Designing a nanobody against a TsaA-like domain-containing protein

The target is a TsaA-like domain-containing protein, or possibly one domain of it: MKLTPIGTAHTEYQTKEEAPKQGKYSDKTATIEIFSEYKKGLEDVSDLEFIVVLYWQDKSDRSTLSAQPPFANREYGVFATRSPNRPNPIALCVCELVSVEDNKLEVTGLDALDGSPILDIKAYSQDIDTNKSVTKDDQ

The starting nanobody, numbered sequentially like the target and not by an antibody scheme: QVQLAESGGGLVQPGGSLRLSCSASGGTFIFPSMGWYRQAPGKQRELVASIRFLLPIRTNYADSVKGRFTISRDNVEKRVYLEMNNLKPEDTAVYYCNAYRKREDYWGQGTQVTVSS

Co-folded model of the target and the binder:
């Protein structure tokens, strides 16, 4: 199995320390640029208010299986955490979609470092992606 | 029309605690974030705390309240809470609930918090 990036994030964040400092959802837009060969997949995306963005955290340490979350006093197995330092540093960020023009999406709330590879984009659904009871598998 | 309703303000002695609550009603919007601002007489409104409602969930605090205040949320009811501990006279202000969406801020009417001996 091989993951193929579908695009690139363009943000103002050059380092992890440049994450939004004011504590509210940033009103600065970021650009997700989709490579031309995947542009057809953007059909109908402009109808969405929110999207799920999956991106690769290029600067991560991929050699660890342990992490200490910010509010913990010990290390945990990395899969019990959301640490970016993990074998496959895939990040999930739900963004507000501002506009779609050609192969570019303008979004707010994307926390990726500039130049991060975009792996996938999915529609966000409040009924599916909220913290509600899980639906049964069949009924 | 979105409406924000605050509750929980009041008069408290230094070192005391209060819990503010805010609810959003009047719409079906998803708010990417909600939070609390405060404004003391003669000062500009300043951020106290905010919480992101969309993944990844994040909190942020003004330096002056870190370690003393805690913001939390109820995603189902679209509510946000501010637990204020070890209150100081400097915390005296009108506290405003804020919700943010599509580069617009929505504000409550404010609730007075007074810390005085």

All structures and outcomes here are computed predictions, not measurements, and real binding may differ.

1. Binder L55, in CDR2, rests against target L92 and shares a backbone hydrogen bond with target V94. Does L to P at position 55 hurt binding? No, it is actually predicted to help. Proline keeps the hydrogen bond and now lies against target V94 and Y124, while binder R52 gains a hydrogen bond to the backbone of target G109. The rigid ring may hold the loop in a shape that suits this target strand. This variant becomes the template, the best design so far, on which further edits are made.

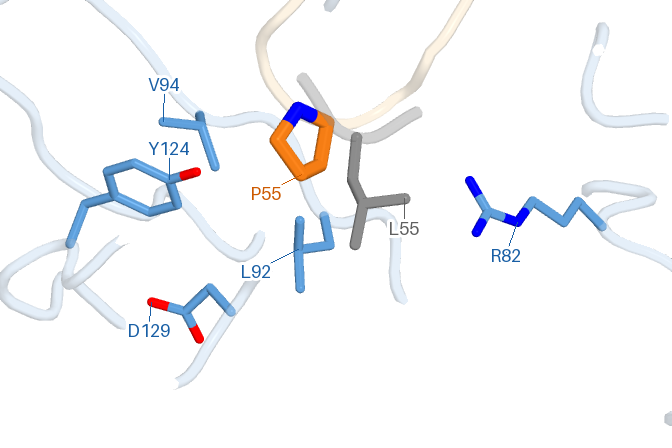
L to P at position 55, with the old side chain gray, the new one orange, and target R82, L92, V94, Y124 and D129 blue. Each close-up shows one of several predicted models, with close polar atoms joined by dashes; the text follows the consensus of the predictions, so the two can differ.

2. Binder I30, in CDR1, touches target F50 and Q126. Gain, loss or no change from I to Y at position 30? A predicted loss. Tyrosine reaches the same residues, but the hydrogen bond from binder R52 to target G109 disappears. A bulky ring here may nudge the binder out of its best fit. The template keeps I30.

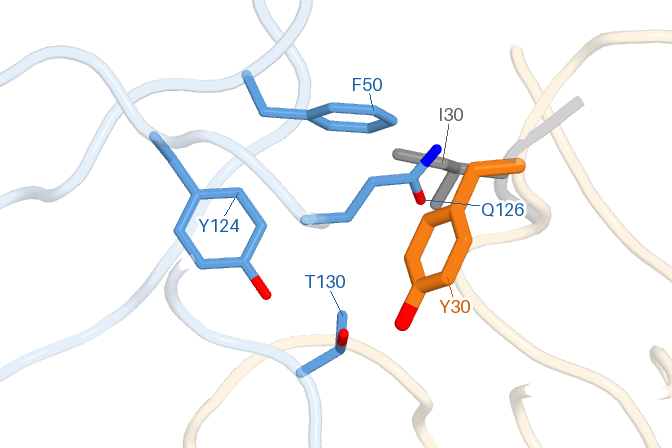
I to Y at position 30, with target F50, Y124, Q126 and T130.

3. Binder S33, also in CDR1, sits against target Y25. Would S to D at position 33 make the variant bind any differently from the template? Yes, it is expected to bind more weakly. Aspartate trades the Y25 contact for hydrogen bonding with target S26, and binder N60 and Y100 pick up target K21 and K24, respectively. These additions may not repay the cost of placing a charge beside an aromatic ring. S33 stays.

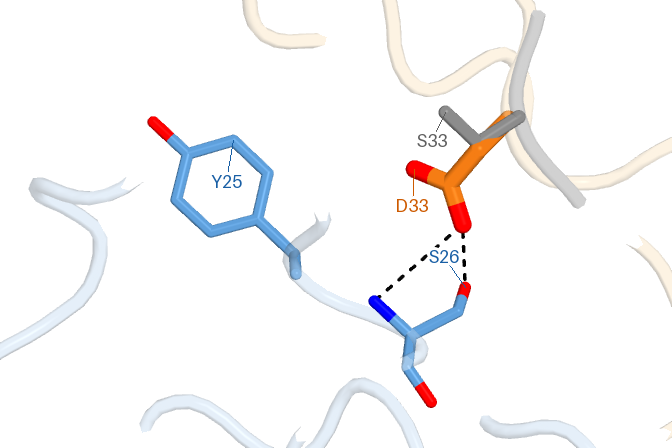
S to D at position 33, with target Y25 and S26.

4. Binder P56, in CDR2, nestles against C93 on a target strand. What does P to Q at position 56 do to the strength of the complex? It weakens it greatly in the prediction. The variant cannot be placed reliably on the target, so its contacts are unknown. A flexible, polar glutamine plausibly gives up both proline's compact fit and its restraint on the loop. The template keeps P56.

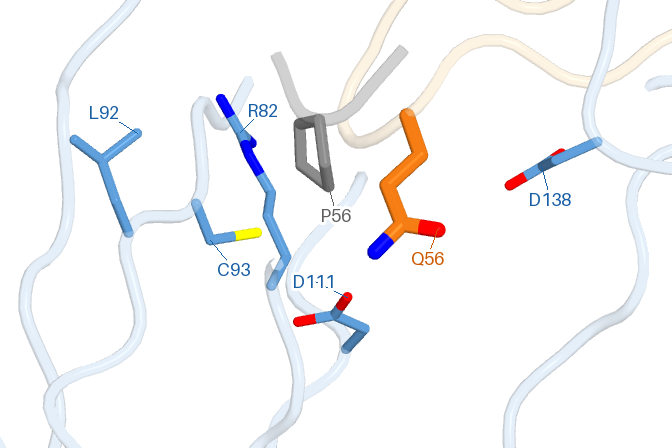
P to Q at position 56, with target R82, L92, C93 and D111.

5. Binder I57, in CDR2, only grazes target R82. Does I to D at position 57 improve binding? No, predicted binding is far worse, and no dependable arrangement of the complex emerges. The slight original contact does not explain so large an effect, though isoleucine may support the loop in a way that a charged residue cannot. The edit is dropped.

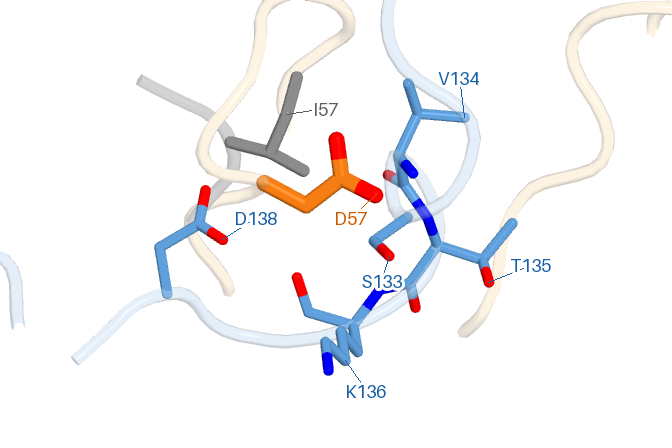
I to D at position 57, overlaid on the template's pose, with target S133, V134, T135, K136 and D138.

6. Binder R52 lies against target Y25 and hydrogen bonds to the backbone of target V94 and G109, while binder P55 meets target V94 and Y124. In CDR3, R101 forms a salt bridge with target E49, and K102 makes a backbone hydrogen bond to target E96. Is it harmful to combine R to E at position 52, P to E at position 55, R to A at position 101 and K to R at position 102? Yes, predicted binding suffers badly, and the binder's placement becomes uncertain. Acidic side chains probably suit the hydrophobic patch and backbone carbonyls poorly, but no single edit can be blamed. None is kept.

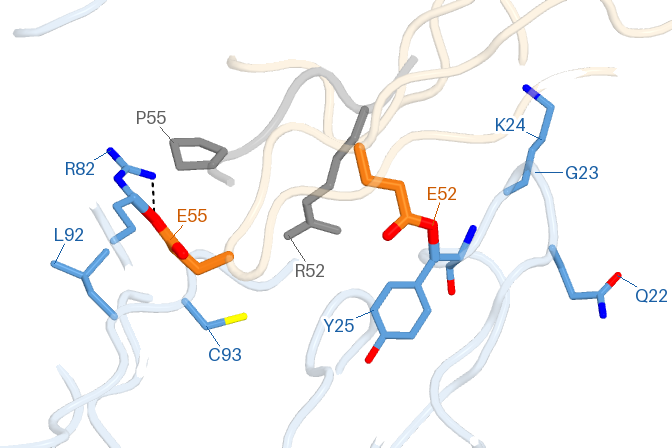
R to E at position 52 and P to E at position 55, with target residues including Y25, R82, L92 and C93.

7. Binder L54, in CDR2, fits against target F50, V94 and Y124. Does L to F at position 54 bring a gain, a loss or no change? A loss, as modelled. Phenylalanine touches the same residues, so the contacts alone give no explanation. Its broad, flat ring may fit this hydrophobic patch less well than a smaller aliphatic group. The template is unchanged.

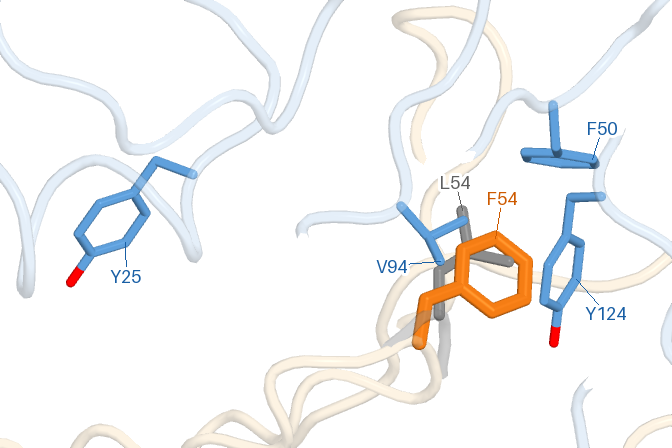
L to F at position 54, with target Y25, F50, V94 and Y124.

8. Binder T59, in CDR2, just brushes target G23. Would T to W at position 59 change how well the nanobody binds? No, predicted binding is essentially the same. Tryptophan finds no lasting partner on the target, although binder L54 adds a contact with target Y25. The large ring probably stays outside the interface. The template keeps T59.

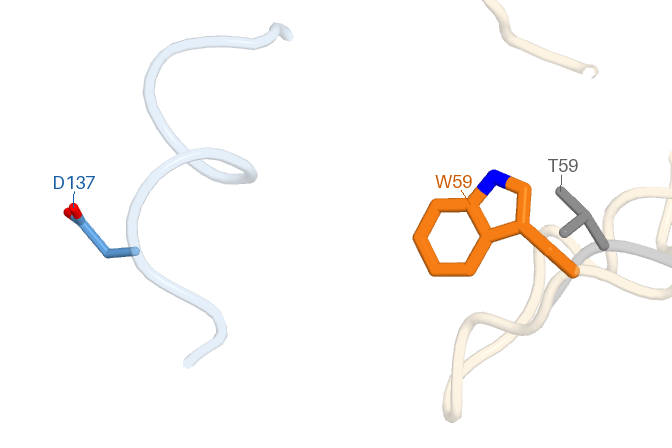
T to W at position 59, with target D137.

9. Back in CDR1, binder S33 rests on target Y25. What does S to N at position 33 do to the complex? It is predicted to weaken it. Asparagine hardly reaches Y25, while binder I51 and F53 gain contact with target V134, and binder I57 with target D138. As with aspartate, a larger polar group seems to sit poorly beside the tyrosine, and contacts elsewhere do not compensate. The edit is dropped.

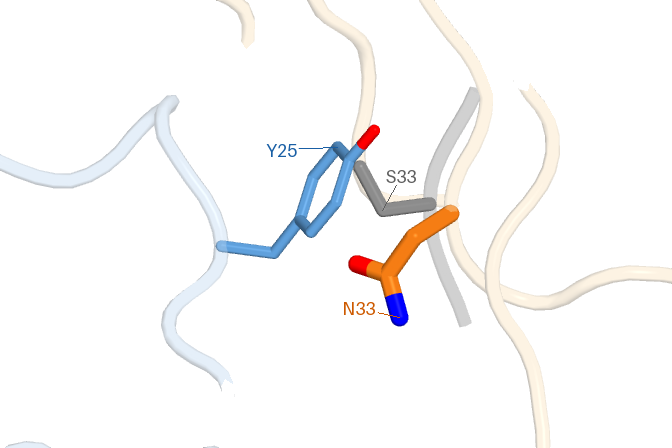
S to N at position 33, with target Y25.

10. Binder L54 still meets target F50, V94 and Y124. Does L to I at position 54 make the nanobody bind better? No, computed binding stays about the same. Isoleucine keeps target F50 and V94 and exchanges Y124 for Y25. The patch appears to accept either aliphatic shape at this size. The template stays as it is.

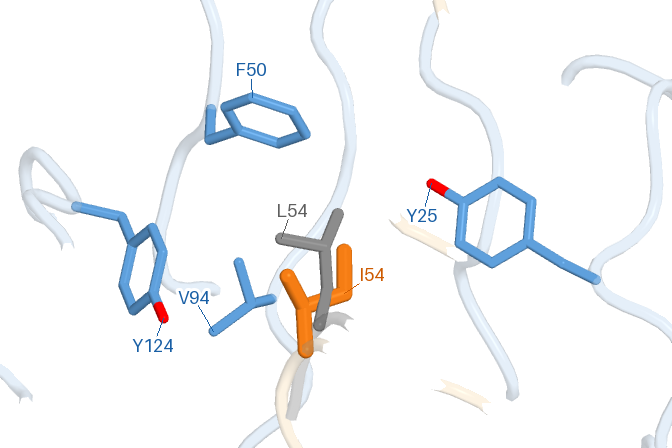
L to I at position 54, with target Y25, F50, V94 and Y124.

11. Binder F29 and F31, in CDR1, have no consistent target contact. In CDR2, S50 skims target G23 and K24, and L54 meets target F50, V94 and Y124. Does binding suffer from F to G at position 29, F to I at position 31, S to W at position 50 and L to I at position 54 together? No, it is predicted to improve. The binder shifts, its W50 reaches target Q22, and I54 holds the same patch, while G29 and I31 stay out of steady contact. Binder I30 gains target Y124 and binder Y37 gains target K24, but binder R101 loses its salt bridge. Tryptophan may fill space that serine left open, though the credit belongs to the whole set. This variant becomes the template.

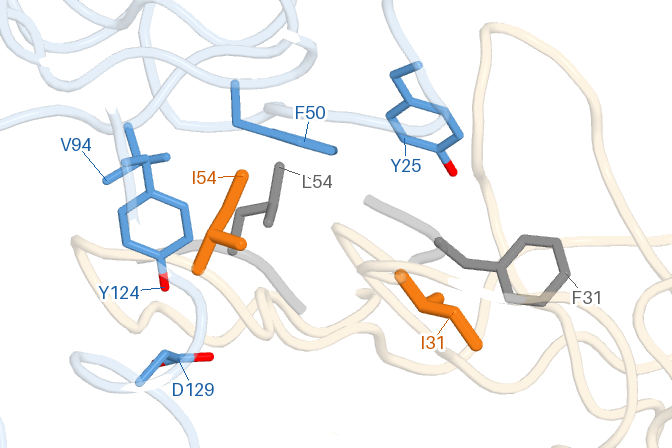
L to I at position 54 and F to I at position 31, with target Y25, F50, V94 and Y124.

12. Binder I30 now touches target F50, Y124 and Q126, and binder P55 meets target V94 and Y124. Binder I57 makes a backbone hydrogen bond to target R82, and binder R101 only grazes target E49 and E96. Gain, loss or no change from I to A at position 30, P to L at position 55, I to G at position 57 and R to W at position 101? A large predicted loss, with no trustworthy picture of the complex. Less hydrophobic contact in CDR1 and a looser CDR2 could both contribute. All four edits are discarded.

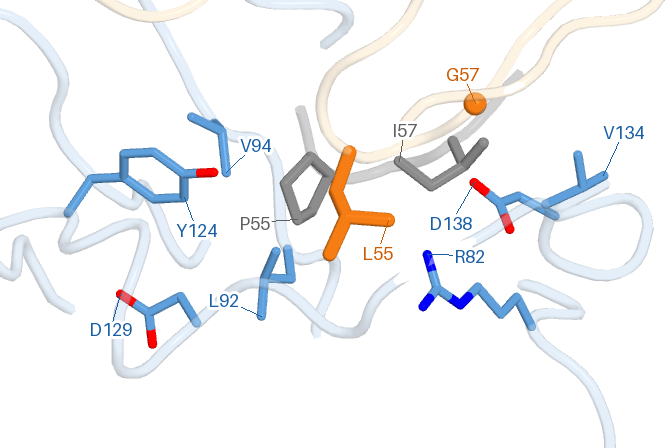
P to L at position 55 and I to G at position 57, with target R82, L92, V94 and Y124.

13. Binder I30 meets target F50, Y124 and Q126, and binder P56 meets target C93. Binder R58, in CDR2, forms a salt bridge with target D111, and binder Y100, in CDR3, leans on target K24. Would I to Y at position 30, P to V at position 56, R to N at position 58 and Y to T at position 100 alter binding? Yes, it is expected to be far weaker, and the new contacts cannot be read reliably. Tyrosine at position 30 is already unfavorable alone in variant 2, and losing the proline and the salt bridge may add to that. The template stands.

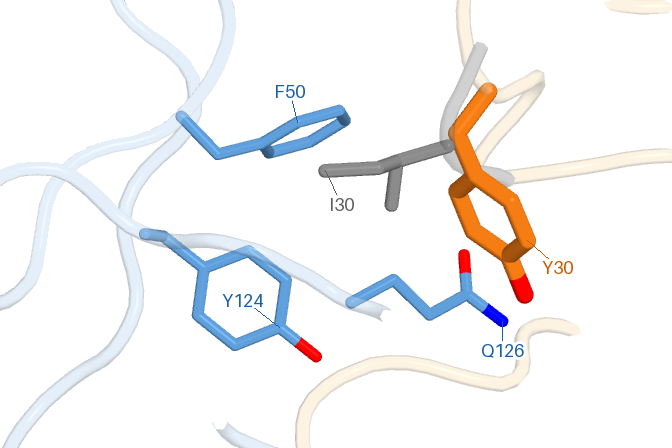
I to Y at position 30, with target F50, Y124 and Q126.

14. Binder W50 touches target Q22, and binder R52 hydrogen bonds to the backbone of target V94 and G109. Binder R58 pairs with target D111, while binder R101 brushes target E49 and E96. What do W to R at position 50, R to S at position 52, R to H at position 58 and R to V at position 101 do to the complex? They weaken it sharply in the prediction, leaving no clear binding mode. Serine and histidine lack arginine's reach and dependable charge, which may matter, but the effects cannot be separated. None is carried forward.

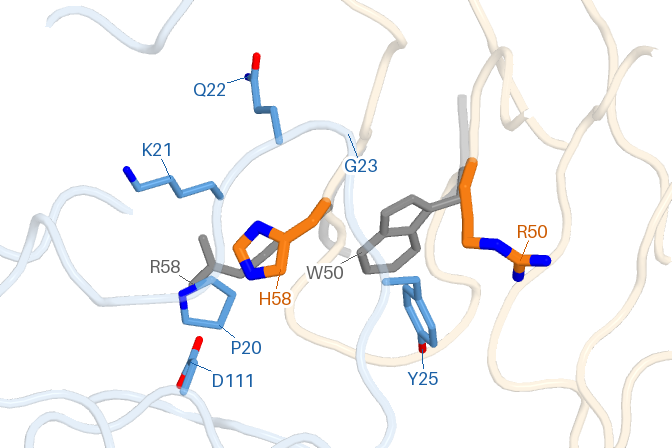
W to R at position 50 and R to H at position 58, with target Q22, G23, Y25 and D111.

15. Binder I30 lies against target F50, Y124 and Q126. Does I to L at position 30 improve binding? No, modelled binding is about level. Leucine keeps the same partners, while binder R101 regains its salt bridge with target E49 and binder Y37 loses target K24. A medium aliphatic side chain seems sufficient, wherever it branches. The template keeps I30.

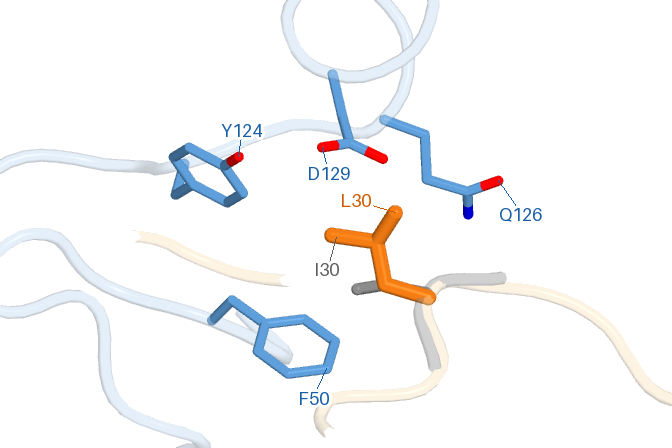
I to L at position 30, with target F50, Y124, Q126 and D129.

16. Binder P56 still rests on target C93 in the shifted template. Does P to Q at position 56 hurt in this setting? Yes, predicted binding falls steeply, and again the binder has no convincing placement. The same result in two backgrounds suggests that the loop relies on proline's shape or rigidity here. P56 stays.

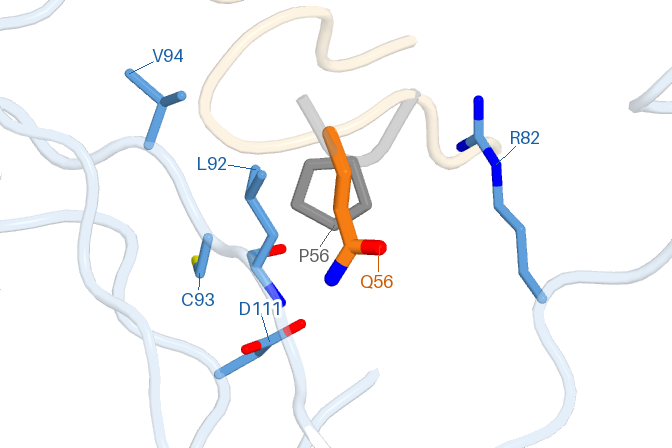
P to Q at position 56, overlaid on the template's pose, with target L92, C93, V94 and D111.

17. Within CDR2, W50 touches target Q22, I54 covers target F50, V94 and Y124, I57 makes a backbone hydrogen bond to target R82, and R58 pairs with target D111. Gain, loss or no change from W to F at position 50, I to N at position 54, I to P at position 57 and R to F at position 58? A heavy loss is predicted, and the structure is too uncertain to interpret. A polar group on the hydrophobic patch, a newly constrained backbone and a missing charge are all possible causes. The template is unchanged.

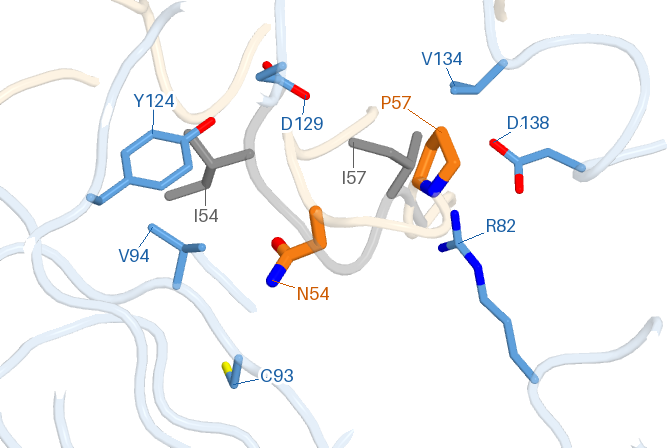
I to N at position 54 and I to P at position 57, overlaid on the template's pose, with target R82, C93, V94 and Y124.

18. In the current template, binder S33 has no persistent contact with the target. Would S to A at position 33 make the nanobody bind any differently? Yes, more strongly, according to the prediction. Alanine settles against target Y25, as does binder P32. Binder R52 gains a hydrogen bond to that tyrosine, and binder Y100 meets target S26. A small nonpolar methyl group probably lets the ring sit closely where aspartate and asparagine do not. The edit is kept.

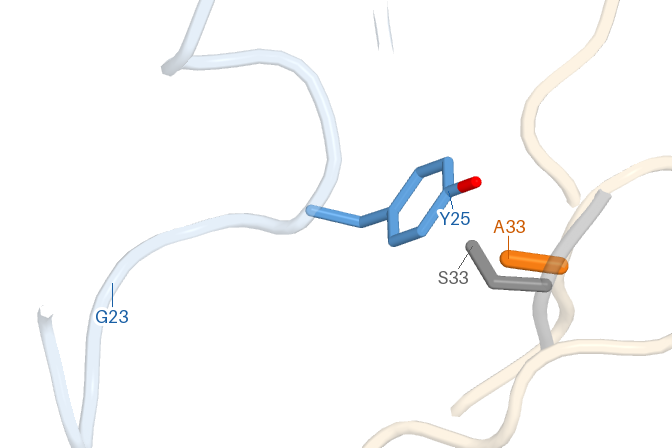
S to A at position 33, with target G23 and Y25.

The best design overall carries G29, I31, A33, W50, I54 and P55, and is predicted to bind far better than the start: QVQLAESGGGLVQPGGSLRLSCSASGGTGIIPAMGWYRQAPGKQRELVAWIRFIPPIRTNYADSVKGRFTISRDNVEKRVYLEMNNLKPEDTAVYYCNAYRKREDYWGQGTQVTVSS

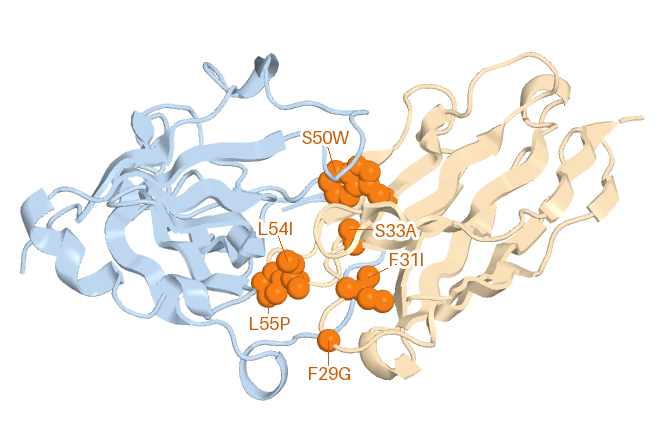
The whole final complex, with the target pale blue, the binder pale orange, and the side chains that differ from the start as orange spheres.

The predictions favor a binder that covers the target's hydrophobic patch around F50, V94 and Y124 with medium aliphatic side chains. Isoleucine or leucine serves at binder positions 30 and 54, where the aromatic replacements do worse. Prolines are favored at binder positions 55 and 56, against target V94 and C93, and binder I57 is worth keeping despite its modest contact.

Around target Y25, the predictions favor a small, nonpolar alanine at binder position 33, alongside P32, W50 and R52. Binder R52 also hydrogen bonds to the backbone of target V94, and binder R58 pairs with target D111. The case for the tryptophan and these arginines is less certain, because they change only together with other edits.

The edits to avoid are aspartate or asparagine at binder position 33, glutamine at 56 and aspartate at 57, along with combinations that strip several interface residues at once. Extra bulk at position 59 brings no predicted benefit, and added contacts at the edge do not appear to make up for a poor fit at the center.